# Designing a nanobody against a response regulatory domain

The target is a response regulatory domain-containing protein from Pseudomonadota.

Target sequence: MHTLHTYLVEDHPLIHAKLAATLQELPGVSVVGWARSEAQARAWLAEAAQRPDLLIVDLFLSGGSGLGVLRLAQACTPPLRCVVFSNYITPEVRQRCLALGAERVFDKSADIEALLQLCRKATLGPAAADLNG

Starting nanobody, numbered sequentially along the chain: QVKLEESGGGLVQAGGSLRLSCAASGRTSSIDFMGWFRQTPGKERELVAAIILSGGSTHYADSVKGRFTISRDNAKSTVYLQMNSLKPEDTAVYYCAADTGFGYQGYWGPGTQVTVSS

In silico complex, binder last:
Amino acid sequence: MHTLHTYLVEDHPLIHAKLAATLQELPGVSVVGWARSEAQARAWLAEAAQRPDLLIVDLFLSGGSGLGVLRLAQACTPPLRCVVFSNYITPEVRQRCLALGAERVFDKSADIEALLQLCRKATLGPAAADLNG
Amino acid sequence: QVKLEESGGGLVQAGGSLRLSCAASGRTSSIDFMGWFRQTPGKERELVAAIILSGGSTHYADSVKGRFTISRDNAKSTVYLQMNSLKPEDTAVYYCAADTGFGYQGYWGPGTQVTVSS
């Protein structure tokens, strides 16, 4: 079992606290950082001693844009694995996120279990982390 | 809807203890997460302690681990924050919060002041 190091980009403190608590109940999943804005995410990634295994990104941020965070993740070398966890996902928004490199797009209102399943599979090693959405 | 009401705040000397209570009323059956946040002037609210009601697991900010304890009563409509070994740095407005899923129904209490004098 591998430890999955996750990084959360979410500006709502209650939602962040609940998501972090929920993820950390999963064996082998840790939350290594948190940003409330695109700028905070950029600064953290520039100074991080180790890169996270997965970014979990809300699109609606008070400082900057979740789409900007996806671009930031894709610009890393190698690109950072990222998923979107956000409200108000339309088909157009989903297509935009996937085009910017998001592996999956999860709706906060419906998809928490699917997000947790992705994280569980990622702790089983790279071959076992292949998910059918 | 859900209404949250904090009590137990006040002035205490460093090294002392306080116990905060948060009573939830209204349509509380769908609450699955409750917690305590605090805020000092000019800063964002930060998590202090939280409990996931379905499993009872608890979570703490590093700055309070070993000093603060979150708990709930058996009815699951009231949570407590026992604050021991208080420091001046713990001075803040403490807010109770509850959530009913990741959906949109986050609730906050009006807050209670905790002041720790040296």

Every structure and binding outcome here is a computed prediction, with no affinity measurement behind it.

## CDR2 and its neighbours

What does F33→D + I52→K + H59→M + G106→W do to the starting nanobody?

Result: Predicted binding is greatly reduced. Originally, binder F33 rests on target L14, A17 and K18, binder I52 and H59 meet target A21, and binder G106 grazes target L14. The variant cannot be placed reliably. New charges on these largely nonpolar contacts may hurt, but no edit is isolated.

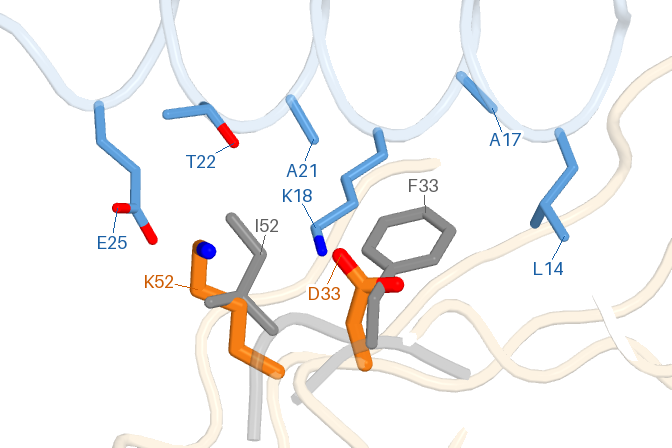
I52→K and F33→D overlaid on the earlier pose near target L14, K18, A21 and E25, with old side chains gray, new ones orange and target residues blue. Each close-up shows one of several predicted models, with close polar atoms joined by dashes; the text follows the consensus of the predictions, so the two can differ.

How does the single edit S57→N fare?

Result: It ranks far lower than the start. Binder S57 lies against target E25 and hydrogen-bonds to it, whereas N57 yields no dependable complex. Asparagine is polar too, so size or geometry may be the obstacle.

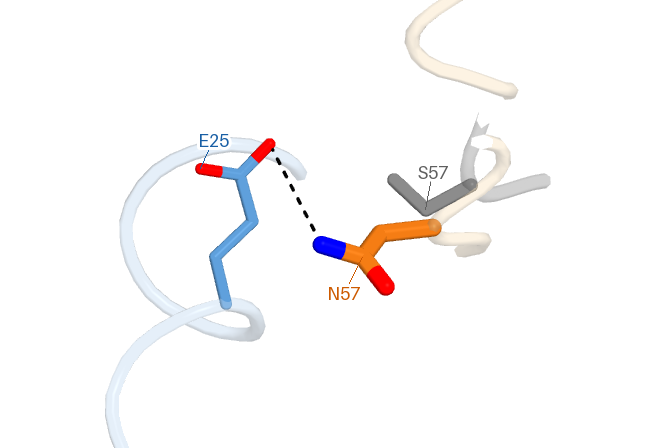
S57→N beside target E25.

What about S57→R?

Result: This is a poorer predicted binder. Binder R57 still touches target E25 but loses the hydrogen bond, and no salt bridge appears despite their opposite charges.

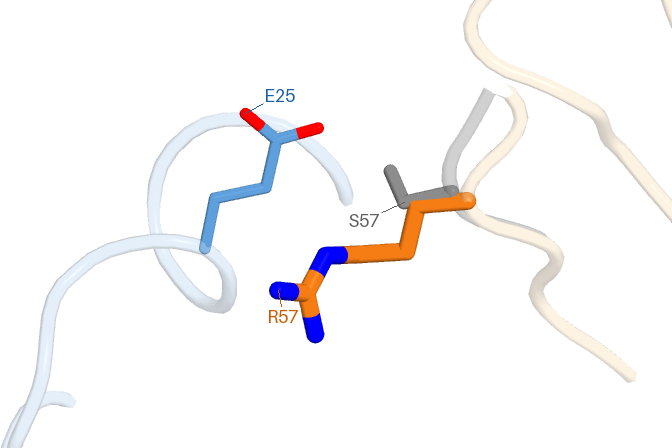
S57→R beside target E25.

What follows from I52→N?

Result: The edit is predicted to impair binding severely. Binder I52 leans on target A21 and E25, and with asparagine the binding mode becomes uncertain. In this sequence, isoleucine's nonpolar contact may be needed.

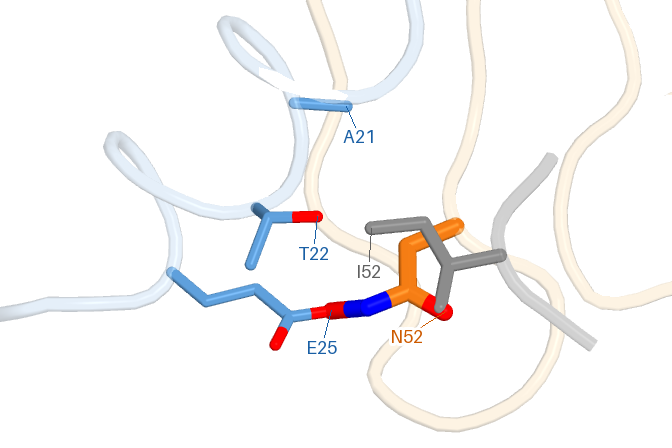
I52→N near target A21, T22 and E25.

How does D32→A + I52→H + H59→Y + T100→N compare?

Result: It ranks far lower, so the start remains the working design. Alanine cannot keep binder D32's salt bridge to target K18, and both side chains on target A21 change shape; binder T100 had only brushed the target. Without a trustworthy structure, the cause stays open.

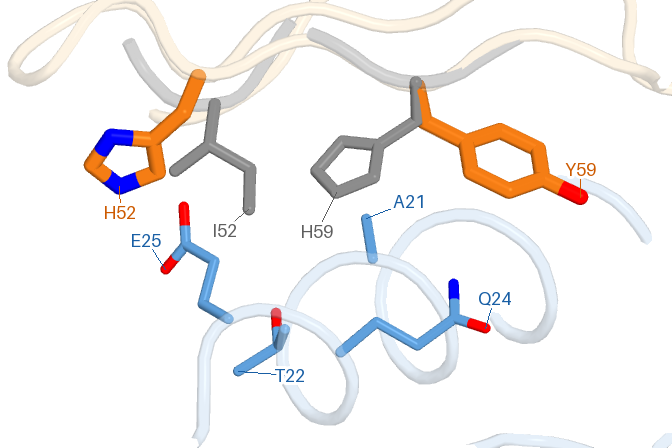
H59→Y and I52→H overlaid on the earlier pose near target A21, Q24 and E25.

## The CDR3 loop

What happens with G106→D + Y107→M?

Result: Predicted binding is sharply reduced. Both original residues only skim target L14, and the variant has no reliable placement. Such faint contacts do not explain the loss.

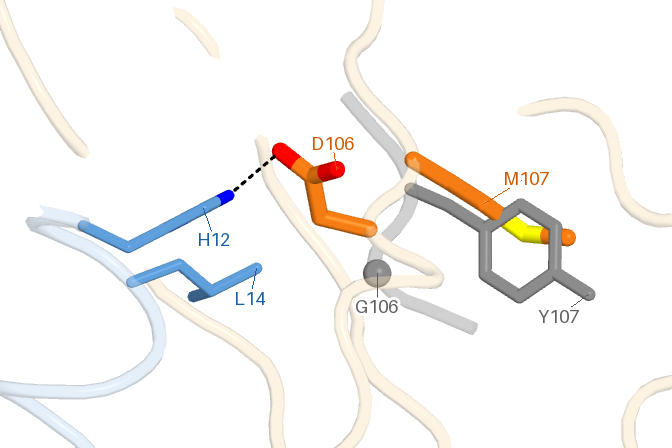
G106→D and Y107→M near target H12 and L14.

What does F102→W change?

Result: It is predicted to improve binding and becomes the working design. Binder W102 keeps phenylalanine's contacts with target K18, L19, F85, K108 and I112 and adds target T22, although binder Y104 leaves target N87 and Y88. The larger ring probably better fills this patch of hydrophobic residues and lysine stems.

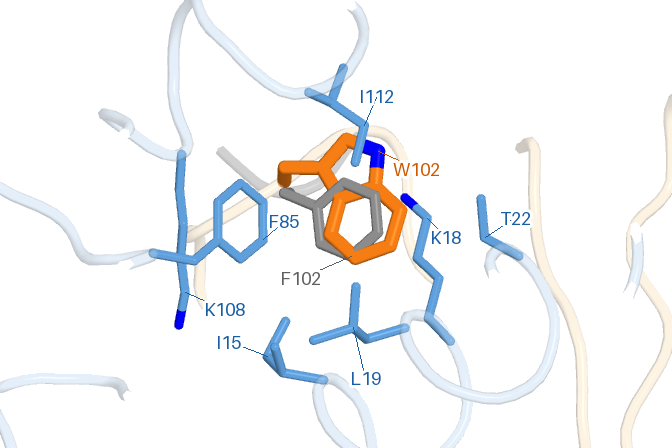
F102→W among target K18, L19, T22, F85 and I112.

With W102 in place, how does G106→D fare alone?

Result: The variant ranks lower and is set aside. Where glycine hardly reached the target, binder D106 hydrogen-bonds to target H12 and meets L14. Binder W102 gains a backbone hydrogen bond to target N87 but leaves T22, and binder G101 loses its backbone bond to target K18. Those losses may outweigh the gains.

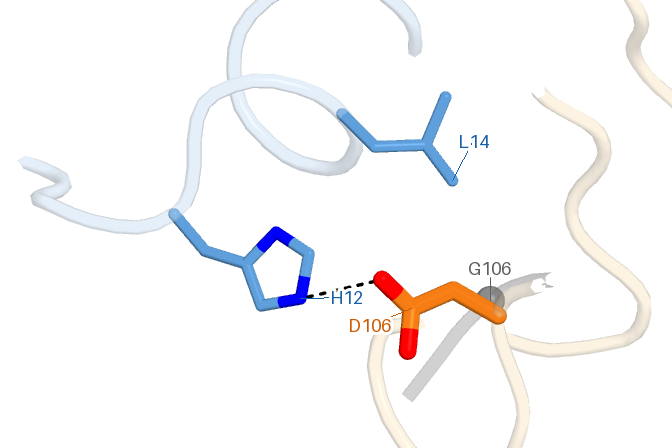
G106→D beside target H12 and L14.

What comes of G101→F + Y104→D + G106→N + Y107→F?

Result: This is a much poorer predicted binder, with no convincing complex. Three of the original residues scarcely touch the target, but binder G101 makes a backbone hydrogen bond to target K18. Replacing flexible glycines could distort the loop.

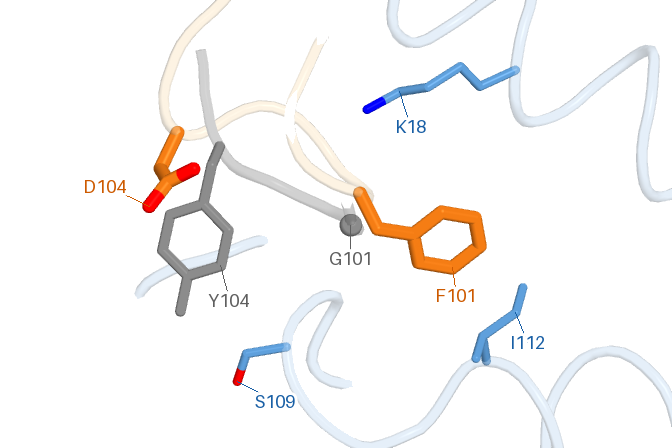
G101→F and Y104→D near target K18, S109 and I112.

## Around target L14 and K18

How does the working design respond to F33→L + S57→G + D99→L + G106→D?

Result: Predicted binding is improved, and all four edits join the working design. Binder L99 gives up aspartate's salt bridge to target K18 but lies against target L14, I15 and K18, plausibly a better match for this nonpolar stretch. Binder L33 retains only target K18, binder G57 bonds to target E25 through its backbone, and binder D106 settles against target H12 and L14. No edit earns individual credit, and D106 had ranked lower on its own.

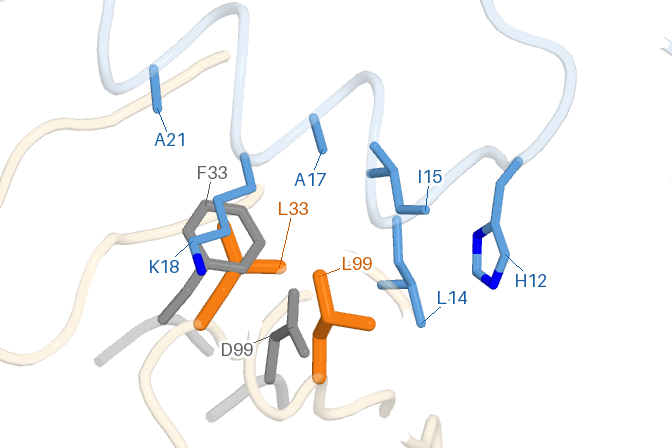
D99→L and F33→L near target L14, I15, A17 and K18.

What is the effect of L33→T + A97→T + L99→P + W102→I?

Result: The variant ranks far lower and cannot be positioned with confidence. The edits alter binder A97 and L99 on target L14, binder L33 on target K18, and the ring on target F85. Lost hydrophobic surface and proline's backbone restriction are both possible causes.

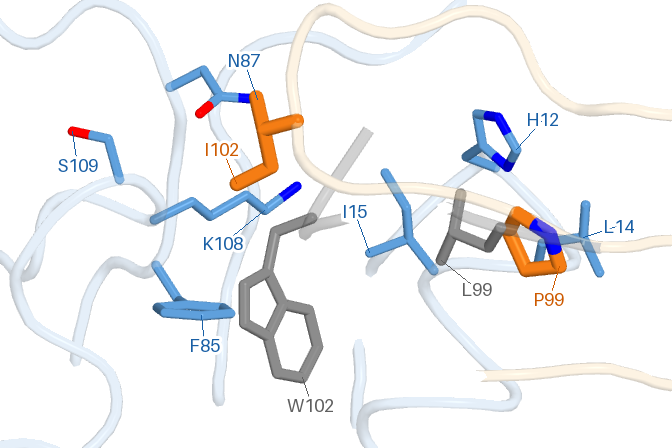
W102→I and L99→P overlaid on the earlier pose near target L14, I15, F85 and K108.

And L33→P by itself?

Result: It is predicted to impair binding greatly. Binder P33 touches target L14 as well as K18, but binder D32 trades its salt bridge to that lysine for a backbone hydrogen bond. Binder I52 and H59 also lose target A21 and A20, respectively. Proline may reshape CDR1 and shift its neighbours.

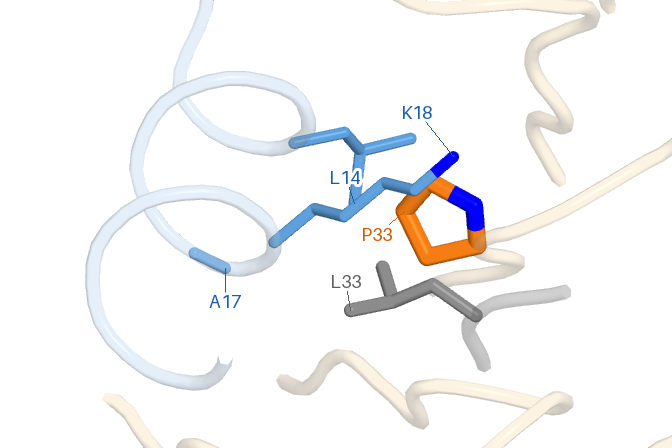
L33→P beside target L14, A17 and K18.

What does W102→F do in this sequence?

Result: Predicted binding is reduced, so W102 stays. Phenylalanine loses target I15 while keeping the other packing partners. Tryptophan leads in both directions of this swap, which suggests its extra reach matters.

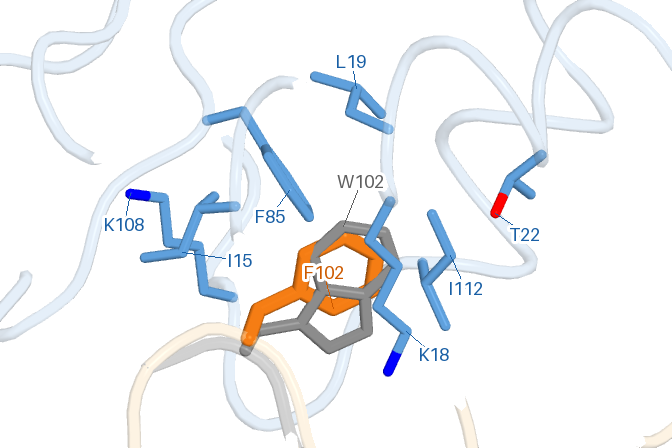
W102→F among target I15, L19, F85 and I112.

## Along the target helix

How does G57→K + H59→R + A97→F + L99→F fare?

Result: It ranks far lower, and its placement is unresolved. In the working design, binder G57 bonds to target E25, while binder H59 covers target A20 and A21 and hydrogen-bonds to Q24. Longer side chains here, or two new rings beside target L14, may crowd the interface.

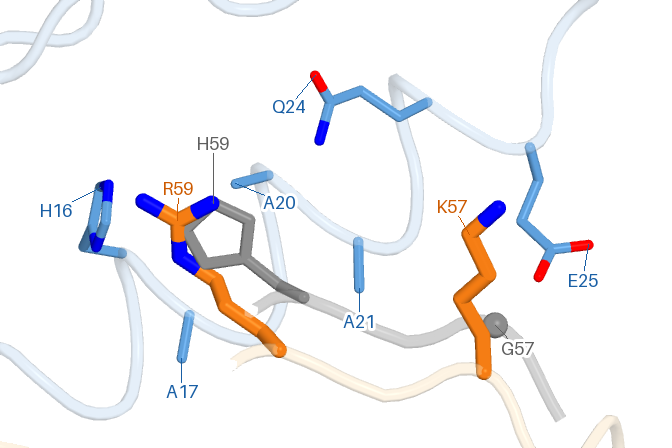
H59→R and G57→K near target A20, A21, Q24 and E25.

What about L33→F + G57→I + T100→D + W102→L?

Result: This is a far poorer predicted binder, without a dependable structure. Binder T100 had no lasting contact to lose. Leucine probably cannot span W102's patch, and added bulk beside target K18 or E25 could contribute.

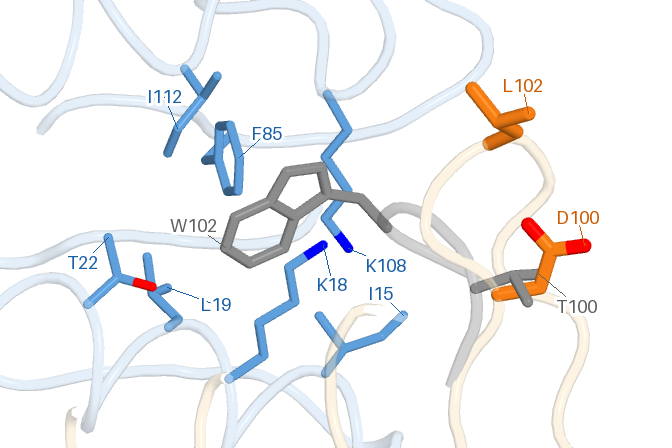
W102→L and T100→D overlaid on the earlier pose near target I15, K18, F85 and I112.

What happens with I52→N + T100→V?

Result: The variant ranks higher and becomes the working design. Binder N52 replaces isoleucine's packing against target K18 and A21 with hydrogen bonds to target T22 and E25, and binder T58 gains a backbone bond to target Q24. Binder position 100 makes no steady contact before or after. Since I52→N alone ranked far lower in the starting sequence, its value seems to depend on V100 or the intervening edits.

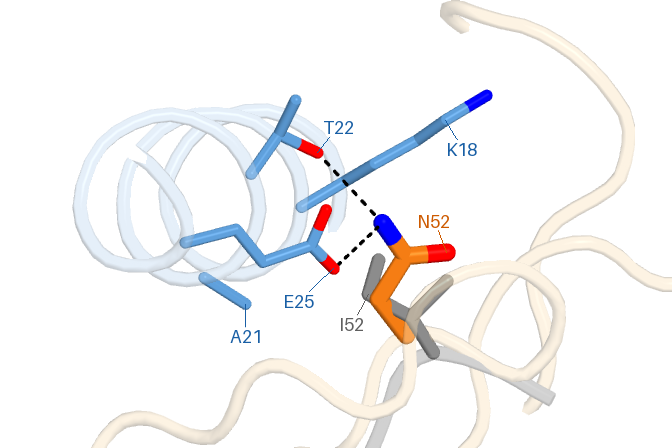
I52→N near target K18, A21, T22 and E25.

How does G55→N compare?

Result: Predicted binding is greatly reduced. Either residue only grazes target E25, but binder N52 now loses its hydrogen bond to that glutamate, and binder T58 its bond to target Q24. Glycine may allow a loop shape that aligns these bonds.

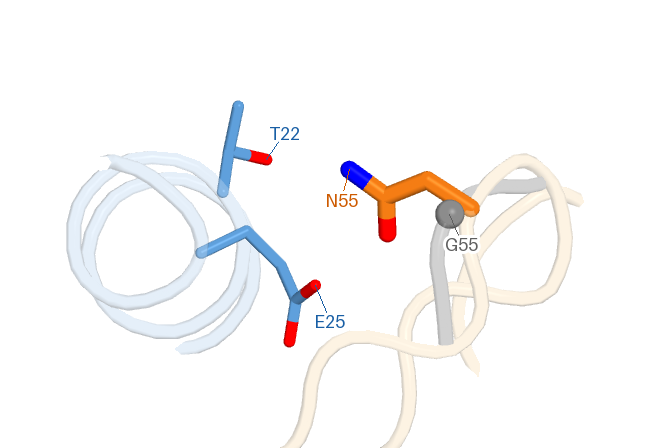
G55→N near target T22 and E25.

What follows from D32→W + W102→M?

Result: The variant ranks far lower and gives no credible complex. It removes both the binder charge paired with target K18 and the broad ring against target I15, L19 and F85. Either loss could be responsible.

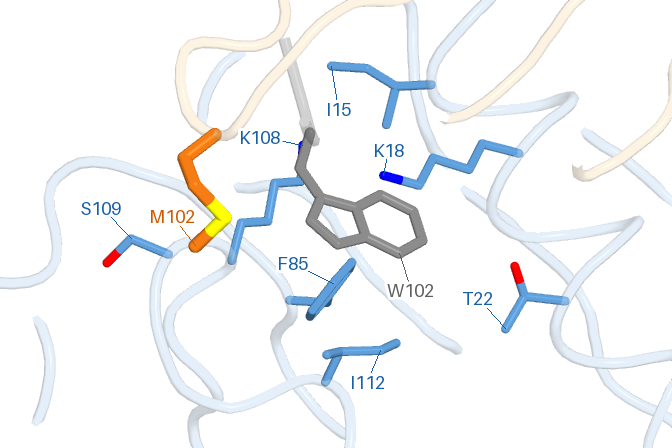
W102→M overlaid on the earlier pose near target I15, K18, F85 and I112.

## The whole interface

The best design carries F33→L + I52→N + S57→G + D99→L + T100→V + F102→W + G106→D. It ranks far higher than the start, and its interface is predicted with moderate confidence.

Final sequence: QVKLEESGGGLVQAGGSLRLSCAASGRTSSIDLMGWFRQTPGKERELVAAINLSGGGTHYADSVKGRFTISRDNAKSTVYLQMNSLKPEDTAVYYCAALVGWGYQDYWGPGTQVTVSS

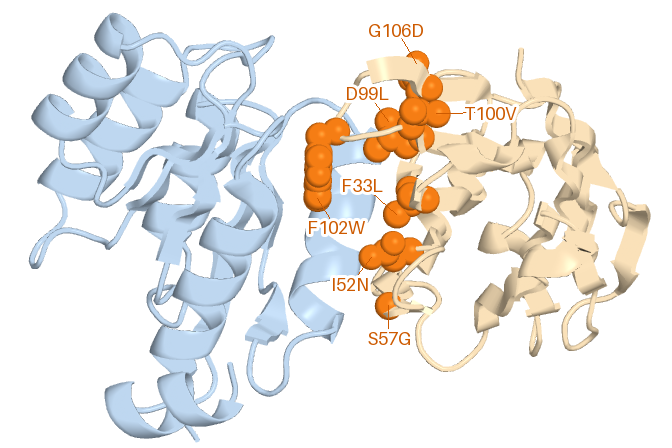
The final complex, with the target pale blue, the binder pale orange and side chains that differ from the start as orange spheres.

The predictions favor a large aromatic side chain at binder position 102, against target I15, L19, F85 and I112; tryptophan there is the only gain isolated by a single edit. Around target L14 and K18, the favored binder offers nonpolar L33, A97 and L99, while its acidic D32 and G101 backbone engage the lysine.

Toward target T22, Q24 and E25, the predictions favor hydrogen bonds from binder N52, H59 and the backbone of G57 and T58. Binder N52 and D106 succeed only alongside other edits, so neither is a safe choice alone.

The predictions argue against proline at binder position 33, a smaller residue at 102, side chains larger than serine at 57, and asparagine in place of G55. Variants replacing binder D32, H59 or G101 also rank far lower, though always with other edits present.